# Side-chain changes in an antibody against a RecA-dependent nuclease

The target is the recombination enhancement, RecA-dependent nuclease.

Target sequence: MTKTEKELYGKIARLGCSLCRHLGYGETPCEIHHIRRFGGKRKNAEVIGLCPEHHRGNTGVHGLGRKGFEISYGIDEQTLLLQTMELLKL

Starting antibody Fv, numbered sequentially along each chain: VH: QVQLVQSGAEVKKPGSSVKVSCKASGYLTTLAQISWVRQAPGQGLEYLGYIYLISGKANYNEKFKGRVTITADKSTSTAYMELSSLRSEDTAVYYCARWDPYFGGIPWRVVWGQGTMVTVSS VL: DVVMTQSPLSLPVTLGQPASISCRSSQSLQLPDGQPFFNWFQQRPGQSPRRLIYKVSNRDSGVPDRFSGSGSGTDFTLKISRVEAEDVGVYYCMQNVGYQYTFGQGTKLEIK

The predicted pose of the binder on its target:
């Protein structure tokens, strides 16, 4: 893990789960979720924070899949990513 | 303080289209969602769809999918709703609403435009 | 689609008396880890809607404490502890869980 990745992941951890924020639950501890939109050769794929349930659980992006996640929550990964980048001023 | 000002009243013939604008002013972020809601005379509120400003991603009420298009222009802080193939039952006041997920610790704070009357008559 | 059903549709109330409005959803609005984004709106005559309550029971900014919300699952209630003249209007419940927003039919509150 590069210095740049470690710094970014620290900033995302302080923001908390992006979906919990969308749902109005405030700051919730999160994991790093890698979004694979452009399959770059770098480990720095686009990333957002998701809590364990929204990341790996049955109601999360891995459990529901990309389309199921969008339908269930009214927001997609790309919008959450762009919101995360805006909040971090990137 | 966010304010929304909508375009003026319109009279349209059946089969035509209408495009209503919703211009925002005040303290604005790109994090906002803009939704569109209509109200036929003497009737309740009916949701049409929304757009996330930062991504341009729109989502629509299935009842109106295929006839409604929601867009936004971030450079002018203006959202648009276009309704095509108009019928007399589309006569309504059309409202925009701006939802801000990150304002003042209150999630999804909402501000409404003043409404735009659209009358469809032959 | 989630259907939101309000009761009553017409609510005449004596000034200073309490009022209560119910909203029932056709399916549970419960989220796995918290209260759903369930809202109450007020629309005064000739005005745009104004939010009163968000997330079932939280008063929006500037909303008097005589307004309160409660409920869970499929059953939600708005209460006004003492109705005032400026409370005249139509009240709507609304859910925005997922990508589809839906409103109740409205409850018209009038002073007797």
């Amino acid at each position: 893990m590069t210095k740049t990745e470690k710094e970014l992941y620290g900033k995302i951890a302080r923001l908390g789960c992006s979906l919990c924020r969308h749902l109005g639950y405030g700051e919730t501890p999160c994991e790093i979720h890698h979004i694979r939109r452009f399959g770059g050769k770098r480990k720095n794929a686009e990333v957002i924070g998701l809590c364990p349930e929204h990341h790996r659980g049955n109601t999360g992006v891995h459990g529901l899949g990309r389309k199921g996640f969008e339908i269930s929550y009214g927001i997609d990964e790309q919008t959450l990513l762009l919101q995360t980048m805006e909040l971090l001023k990137l | 303080q966010v304010q929304l000002v909508q375009s003026g009243a319109e009279v349209k013939k059946p089969g035509s289209s209408v495009k209503v604008s919703c211009k925002a002013s005040g303290y604005l972020t790109t994090l906002a969602q803009i939704s569109w809601v209509r109200q036929a005379p003497g009737q309740g509120l009916e949701y049409l769809g929304y757009i996330y400003l930062i991504s341009g991603k729109a989502n629509y009420n299935e009842k109106f999918k295929g006839r409604v298009t929601i867009t936004a222009d971030k450079s002018t802080s203006t959202a648009y709703m276009e309704l095509s193939s108009l019928r007399s039952e589309d006569t309504a006041v059309y409202y925009c609403a701006r939802w801000d997920p990150y304002f003042g610790g209150i999630p999804w704070r909402v501000v409404w435009g003043q409404g735009t009357m659209v009358t469809v008559s032959s | 689609d989630v259907v939101m059903t309000q009761s009553p549709l017409s609510l005449p109330v004596t000034l200073g008396q309490p009022a209560s409005i119910s909203c029932r959803s056709s399916q549970s609005l419960q989220l796995p880890d918290g209260q759903p984004f369930f809202n109450w709106f007020q629309q005064r005559p000739g005005q745009s809607p104004r939010r009163l309550i968000y997330k079932v029971s939280n008063r929006d900014s500037g909303v008097p404490d005589r307004f309160s919300g409660s409920g869970s699952g499929t059953d939600f209630t708005l209460k006004i502890s003492r109705v005032e003249a400026e409370d005249v209007g139509v009240y709507y419940c609304m859910q925005n869980v997922g990508y589809q927003y839906t409103f109740g039919q409205g409850t018209k509150l009038e002073i007797k």

Nothing here is measured: the structures and the effects on binding are all computed predictions.

## Heavy CDR2 and CDR3

The first candidate carries heavy Ser55Asp, which I'd call a loser by a wide margin for predicted binding. In the parent, this CDR2 serine rests against target Thr79 and hydrogen-bonds to it. With aspartate, the antibody has no reliable placement on the target. A charge may be hard to accommodate where a small, neutral hydroxyl fits.

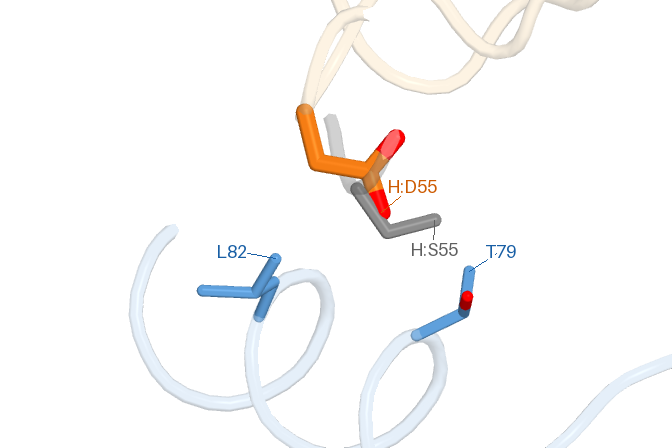
Heavy Ser55Asp beside target Thr79 and Leu82, with the old side chain gray, the new one orange and target residues blue. Here and below, any dashes link polar atoms that lie close in one sampled model; only those that persist from model to model count as bonds in the text.

For the heavy Trp108Gln variant, the predicted affinity improves greatly. The CDR3 tryptophan lies against target His22 and hydrogen-bonds to its backbone, whereas glutamine only grazes it. Packing is lost at target Gly24 and Tyr25, but two hydrogen bonds appear: from the heavy Leu31 backbone to target Gln83, and between the backbones of heavy Tyr102 and target Arg21. Removing the bulky ring may let the loops settle better. This candidate becomes the parent.

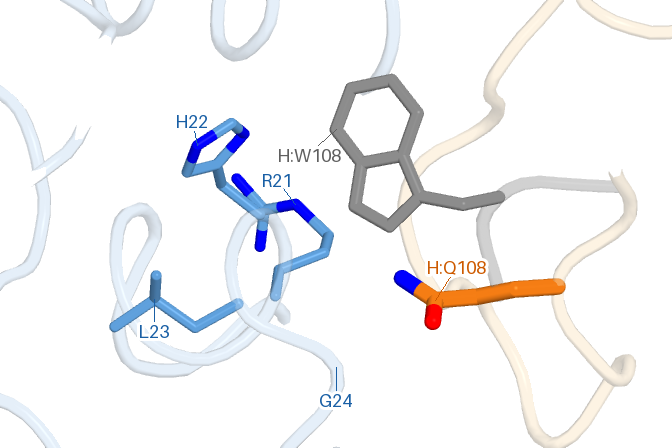
Heavy Trp108Gln with target Arg21, His22, Leu23 and Gly24.

Heavy Ile54Tyr is a large loss for predicted binding. The parent's isoleucine nestles against Leu82, Gln83 and Glu86 on a target helix. The variant yields no trustworthy arrangement, so it is only an inference that the long aromatic side chain is too big for this spot.

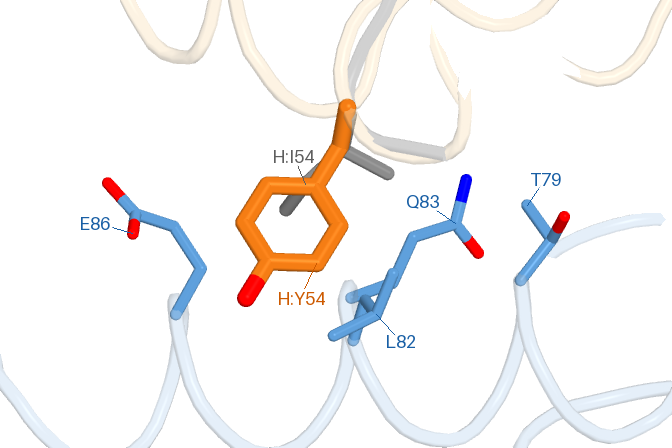
Heavy Ile54Tyr laid onto the parent's pose, with target Thr79, Leu82, Gln83 and Glu86.

## Light CDR2 and the heavy loops

In the presence of light Lys55Tyr, modelled binding appears unaffected. Lysine hydrogen-bonds to the backbone of target Gly24. Tyrosine bonds to the backbone of target Leu23 instead and leans on Leu23 and Tyr25, while light Tyr99 loses touch with target Ile71. The changes seem to cancel, and the parent keeps lysine.

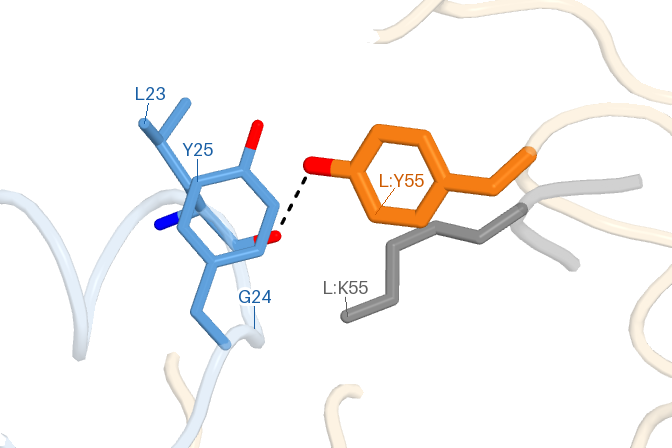
Light Lys55Tyr with target Leu23, Gly24 and Tyr25.

Taking heavy Leu31Asp and heavy Pro101Gly together, I'd call the pair a severe loser for predicted binding. In the parent, the leucine covers target Gln83, Glu86 and Leu87, and the proline meets target Arg21. The candidate cannot be placed with confidence. Aspartate could repel target Glu86 and glycine could loosen CDR3, but their effects cannot be separated.

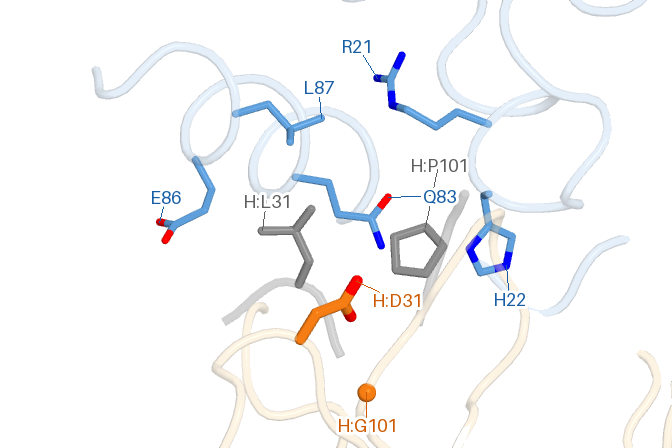
Heavy Leu31Asp and Pro101Gly with target Arg21, His22, Gln83, Glu86 and Leu87.

For the heavy Lys57His variant, the computed affinity holds steady. Lysine forms a salt bridge with target Asp76, while histidine touches both Asp76 and Glu70 and hydrogen-bonds to the latter. This acidic patch apparently accepts a polar partner in place of a full positive charge. The parent is unchanged.

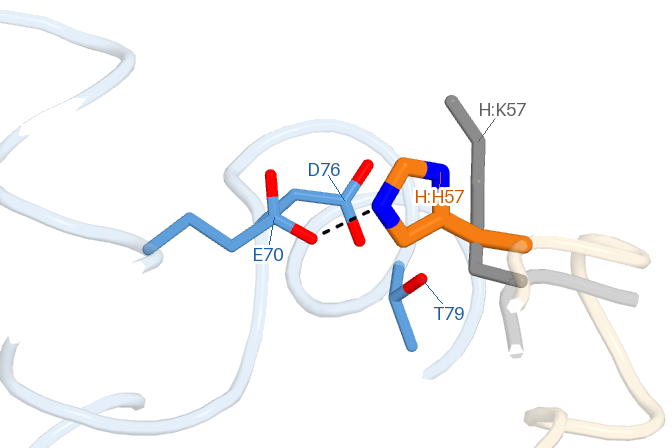
Heavy Lys57His with target Glu70, Asp76 and Thr79.

## Heavy CDR1 and both CDR3 loops

Heavy Leu28Asp with light Gly98Val is a loss for predicted binding. The leucine only brushes target Leu90, and aspartate brings a negative charge near target Glu86. The glycine skims target Ile71 through Gly74, where valine finds no lasting contact.

The antibody shifts, gaining contacts with target Leu15, His22 and Gly74 but losing the hydrogen bonds from heavy Leu31, Tyr52 and Tyr102 to target Gln83, Gly74 and Arg21, respectively. Repulsion, a reshaped light loop or both could be responsible.

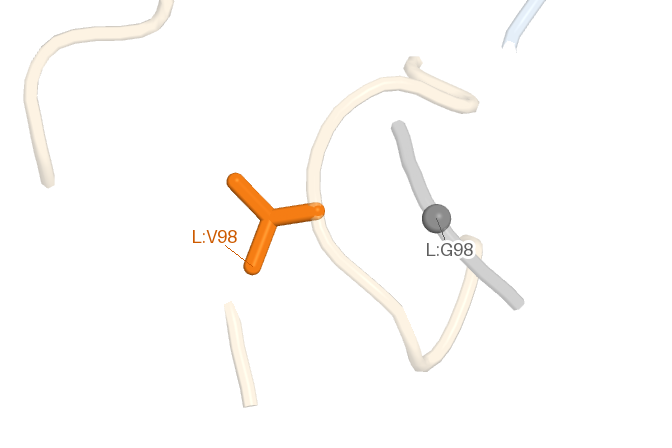
Light Gly98Val, with the parent laid onto the new pose and no target residue near enough to draw.

In the presence of heavy Gln108Pro, predicted binding appears unchanged. Glutamine grazes target His22, and proline makes similarly faint contact with target Gly24. That two such different residues serve equally suggests the earlier gain comes from removing tryptophan. Glutamine stays.

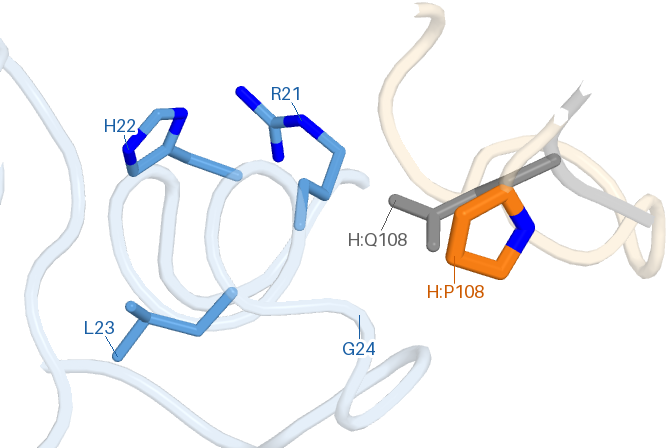
Heavy Gln108Pro with target Arg21, His22, Leu23 and Gly24.

## The two CDR2 loops

Next is heavy Ile54Asn, which I'd call a big loser for predicted binding. Asparagine keeps the contact with target Leu82 but gives up isoleucine's packing against Gln83 and Glu86. Even polar residues offer carbon stems for a hydrophobic group to rest on. Together with the tyrosine result, this suggests a need for a compact, nonpolar side chain.

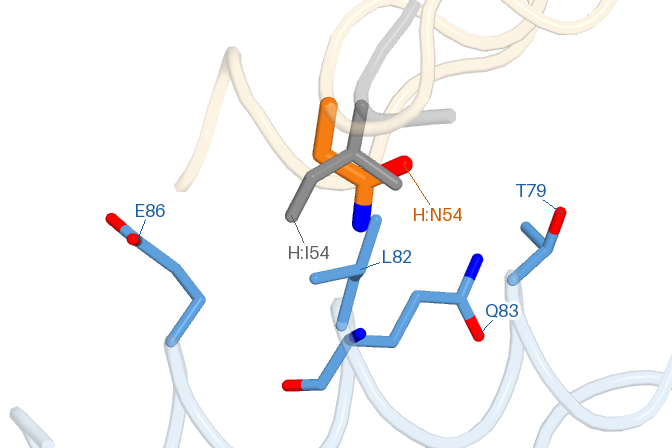
Heavy Ile54Asn with target Thr79, Leu82, Gln83 and Glu86.

For the light Lys55Asp variant, the expected affinity declines sharply. Lysine hydrogen-bonds to the backbone of target Gly24, but with aspartate no dependable complex emerges. Lysine and tyrosine can both donate a hydrogen bond to a backbone carbonyl. The short, negative aspartate cannot, which may explain the difference.

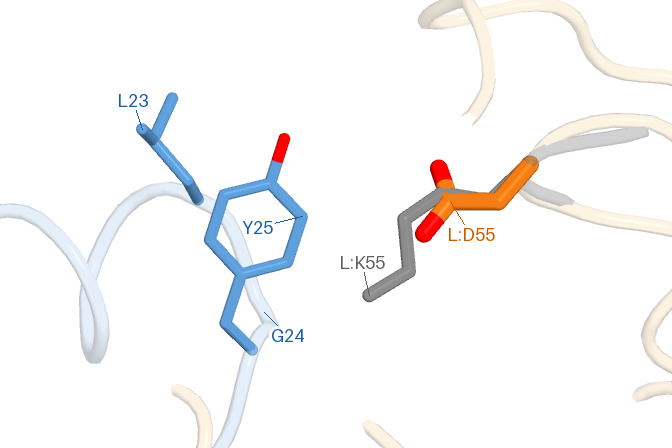
Light Lys55Asp laid onto the parent's pose, with target Leu23, Gly24 and Tyr25.

## The two CDR3 loops

Heavy Gly105Leu with light Gly98Tyr is a loss for modelled binding. The heavy glycine lightly touches target Glu27, and the light one skims target Ile71 through Gly74. Neither replacement makes a stable contact, and the hydrogen bonds from heavy Leu31 to target Gln83 and heavy Tyr102 to target Arg21 disappear. One or both glycines may permit a loop shape that larger residues disfavor.

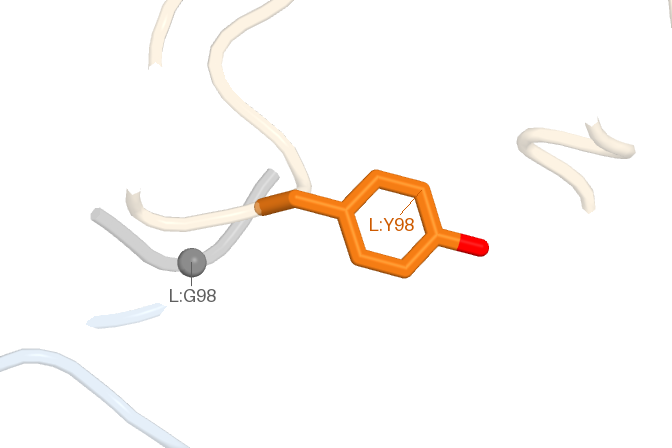
Light Gly98Tyr, with the parent laid onto the new pose and no target residue near enough to draw.

In the presence of heavy Pro101Tyr, computed binding appears unaffected. Proline sits against target Arg21, while tyrosine lies on neighboring His22. The new packing may offset two losses: the salt bridge from heavy Lys57 to target Asp76 and the backbone bond from heavy Tyr102 to target Arg21. The parent retains proline.

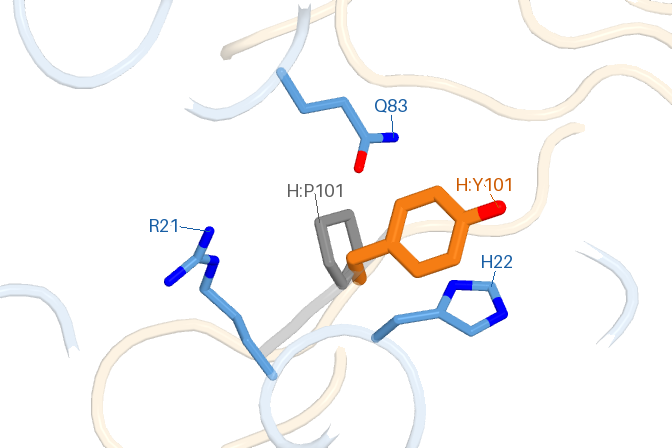
Heavy Pro101Tyr with target Arg21, His22 and Gln83.

I'd call light Tyr99Ile a winner for predicted binding. Tyrosine contacts target Ile71, and isoleucine reaches both Ile71 and Glu70 on that helix. Heavy Asn59 gains a hydrogen bond to target Glu70, although heavy Lys57 loses its bridge to target Asp76. Heavy Tyr102 trades its bond to target Arg21 and contact with Gly26 for packing against Leu23. The smaller, branched side chain plausibly fits the helix more closely, and this candidate becomes the parent.

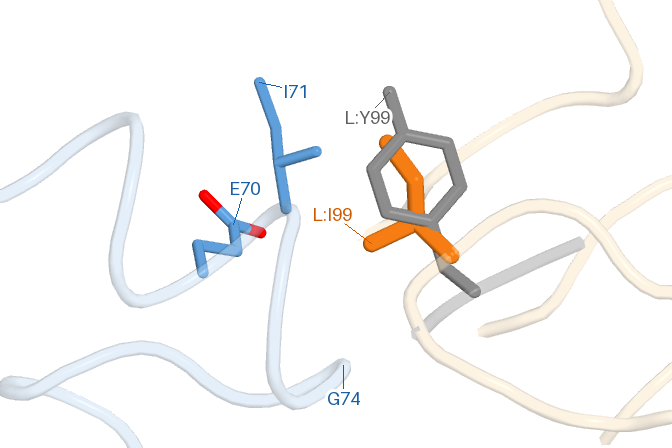
Light Tyr99Ile with target Glu70, Ile71 and Gly74.

## The light loops, with heavy CDR2 and CDR3

For the variant combining heavy Ser55Pro and light Asp33Arg, the predicted affinity declines steeply. Proline touches target Leu82 but lacks serine's hydrogen bond to Thr79. Arginine still lies against target Tyr25, bonding through its backbone where aspartate uses its side chain.

Heavy Lys57 regains its bridge to target Asp76, but heavy Leu31 and Tyr52 lose their bonds to target Gln83 and Gly74, and heavy Ile54 slips off Gln83. Proline may distort heavy CDR2, though the charge reversal could also contribute.

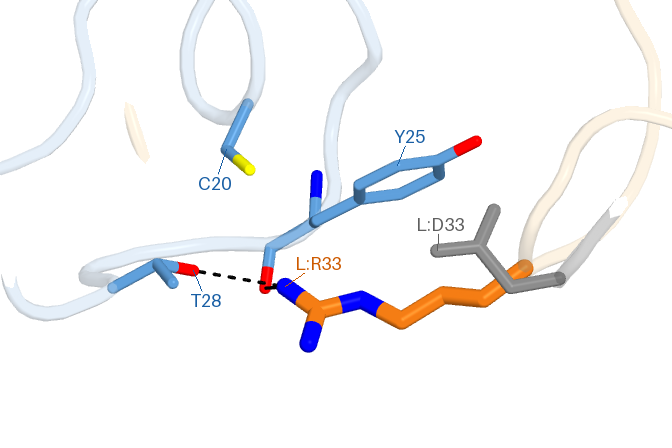
Light Asp33Arg with target Cys20, Tyr25 and Thr28.

Light Lys55Gln is predicted to be binding-neutral. In the current parent, lysine hydrogen-bonds to the backbone of target Leu23, and glutamine does the same. As with tyrosine, a donor with enough reach seems sufficient without a positive charge. The mutation is not carried forward.

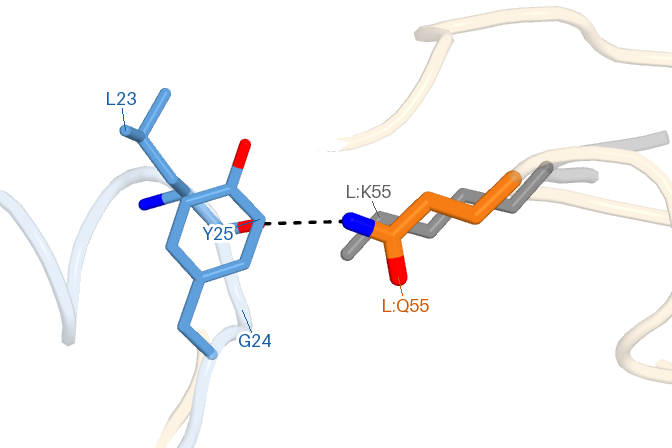
Light Lys55Gln with target Leu23, Gly24 and Tyr25.

In the presence of light Phe37Met and light Asn96Pro, modelled binding appears enhanced. Methionine rests on target Leu23 as phenylalanine does, and neither residue at light 96 holds a target contact. Heavy Tyr102 leaves target Leu23 to pack against Arg21 and restore their backbone bond, while light Lys55 loses its bond to target Leu23. The local contacts do not explain the gain, which may be an indirect effect of either mutation. Both enter the parent.

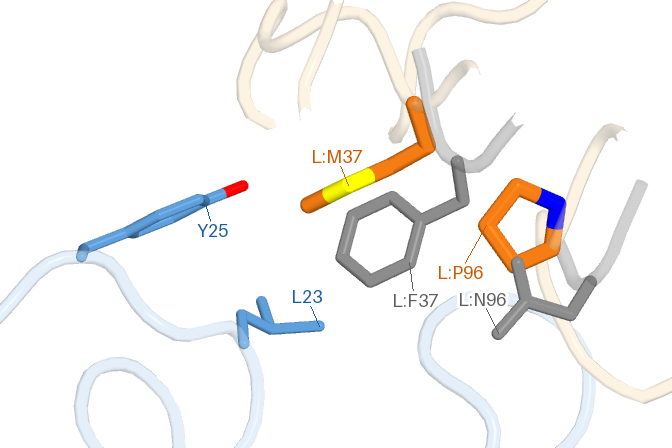
Light Phe37Met and Asn96Pro with target Leu23 and Tyr25.

Heavy Ser55Thr with heavy Pro101Asp is a pair I'd call a loser for predicted binding. Threonine preserves the hydrogen bond to target Thr79 and adds contacts with Gln78 and Leu82. Aspartate loses proline's contact with target Arg21 despite their opposite charges, and heavy Tyr102 lets go of target Arg21 and Gly26. Fresh contacts at target Gln83 and Thr59 do not compensate. A disturbed CDR3 is plausible, but neither mutation is tested alone.

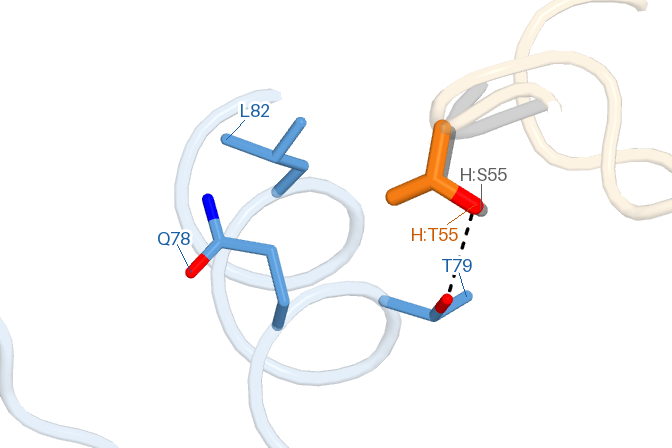
Heavy Ser55Thr with target Gln78, Thr79 and Leu82.

## The whole interface

The best design carries heavy Trp108Gln and light Phe37Met, Asn96Pro and Tyr99Ile. It is predicted to bind far better than the start, and its interface is modelled with confidence.

Final sequence: VH: QVQLVQSGAEVKKPGSSVKVSCKASGYLTTLAQISWVRQAPGQGLEYLGYIYLISGKANYNEKFKGRVTITADKSTSTAYMELSSLRSEDTAVYYCARWDPYFGGIPQRVVWGQGTMVTVSS VL: DVVMTQSPLSLPVTLGQPASISCRSSQSLQLPDGQPMFNWFQQRPGQSPRRLIYKVSNRDSGVPDRFSGSGSGTDFTLKISRVEAEDVGVYYCMQPVGIQYTFGQGTKLEIK

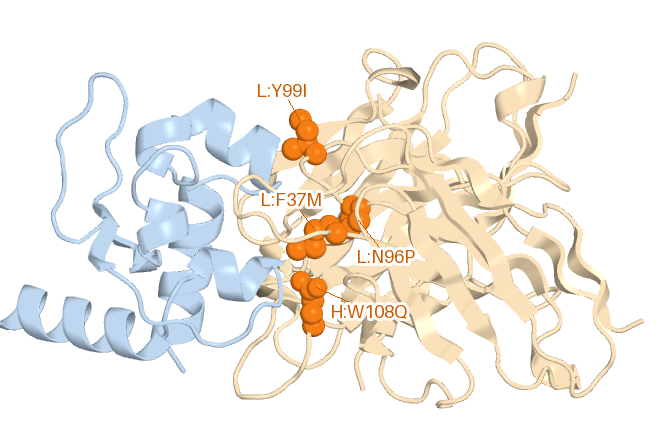
The final complex, with the target pale blue, the antibody pale orange and side chains that differ from the start as orange spheres.

The predictions favor aliphatic side chains at heavy 31 and 54 against the target helix spanning Leu82 to Leu87, with a small hydroxyl at heavy 55 for target Thr79. Heavy Tyr50 and Tyr52 bond to the target Gly74 backbone, and donors at heavy 57 and 59 meet target Glu70. Heavy CDR3 fares well with glutamine or proline at 108, and in the best design its Pro101 and Tyr102 lie against target Arg21.

On the light chain, they favor isoleucine at 99 against target Ile71, Met37 paired with Pro96, and a long hydrogen-bond donor at 55 for the target backbone at Leu23 or Gly24. Light Asp33 supplies hydrogen bonds to target Tyr25 and His54.

They argue against tryptophan at heavy 108, tyrosine or asparagine at heavy 54, and aspartate at position 55 of either chain. Less certainly, because the evidence comes from paired mutations, they also discourage aspartate at heavy 28, 31 or 101, proline at heavy 55, arginine at light 33, and larger residues in place of the glycines at light 98 and heavy 105.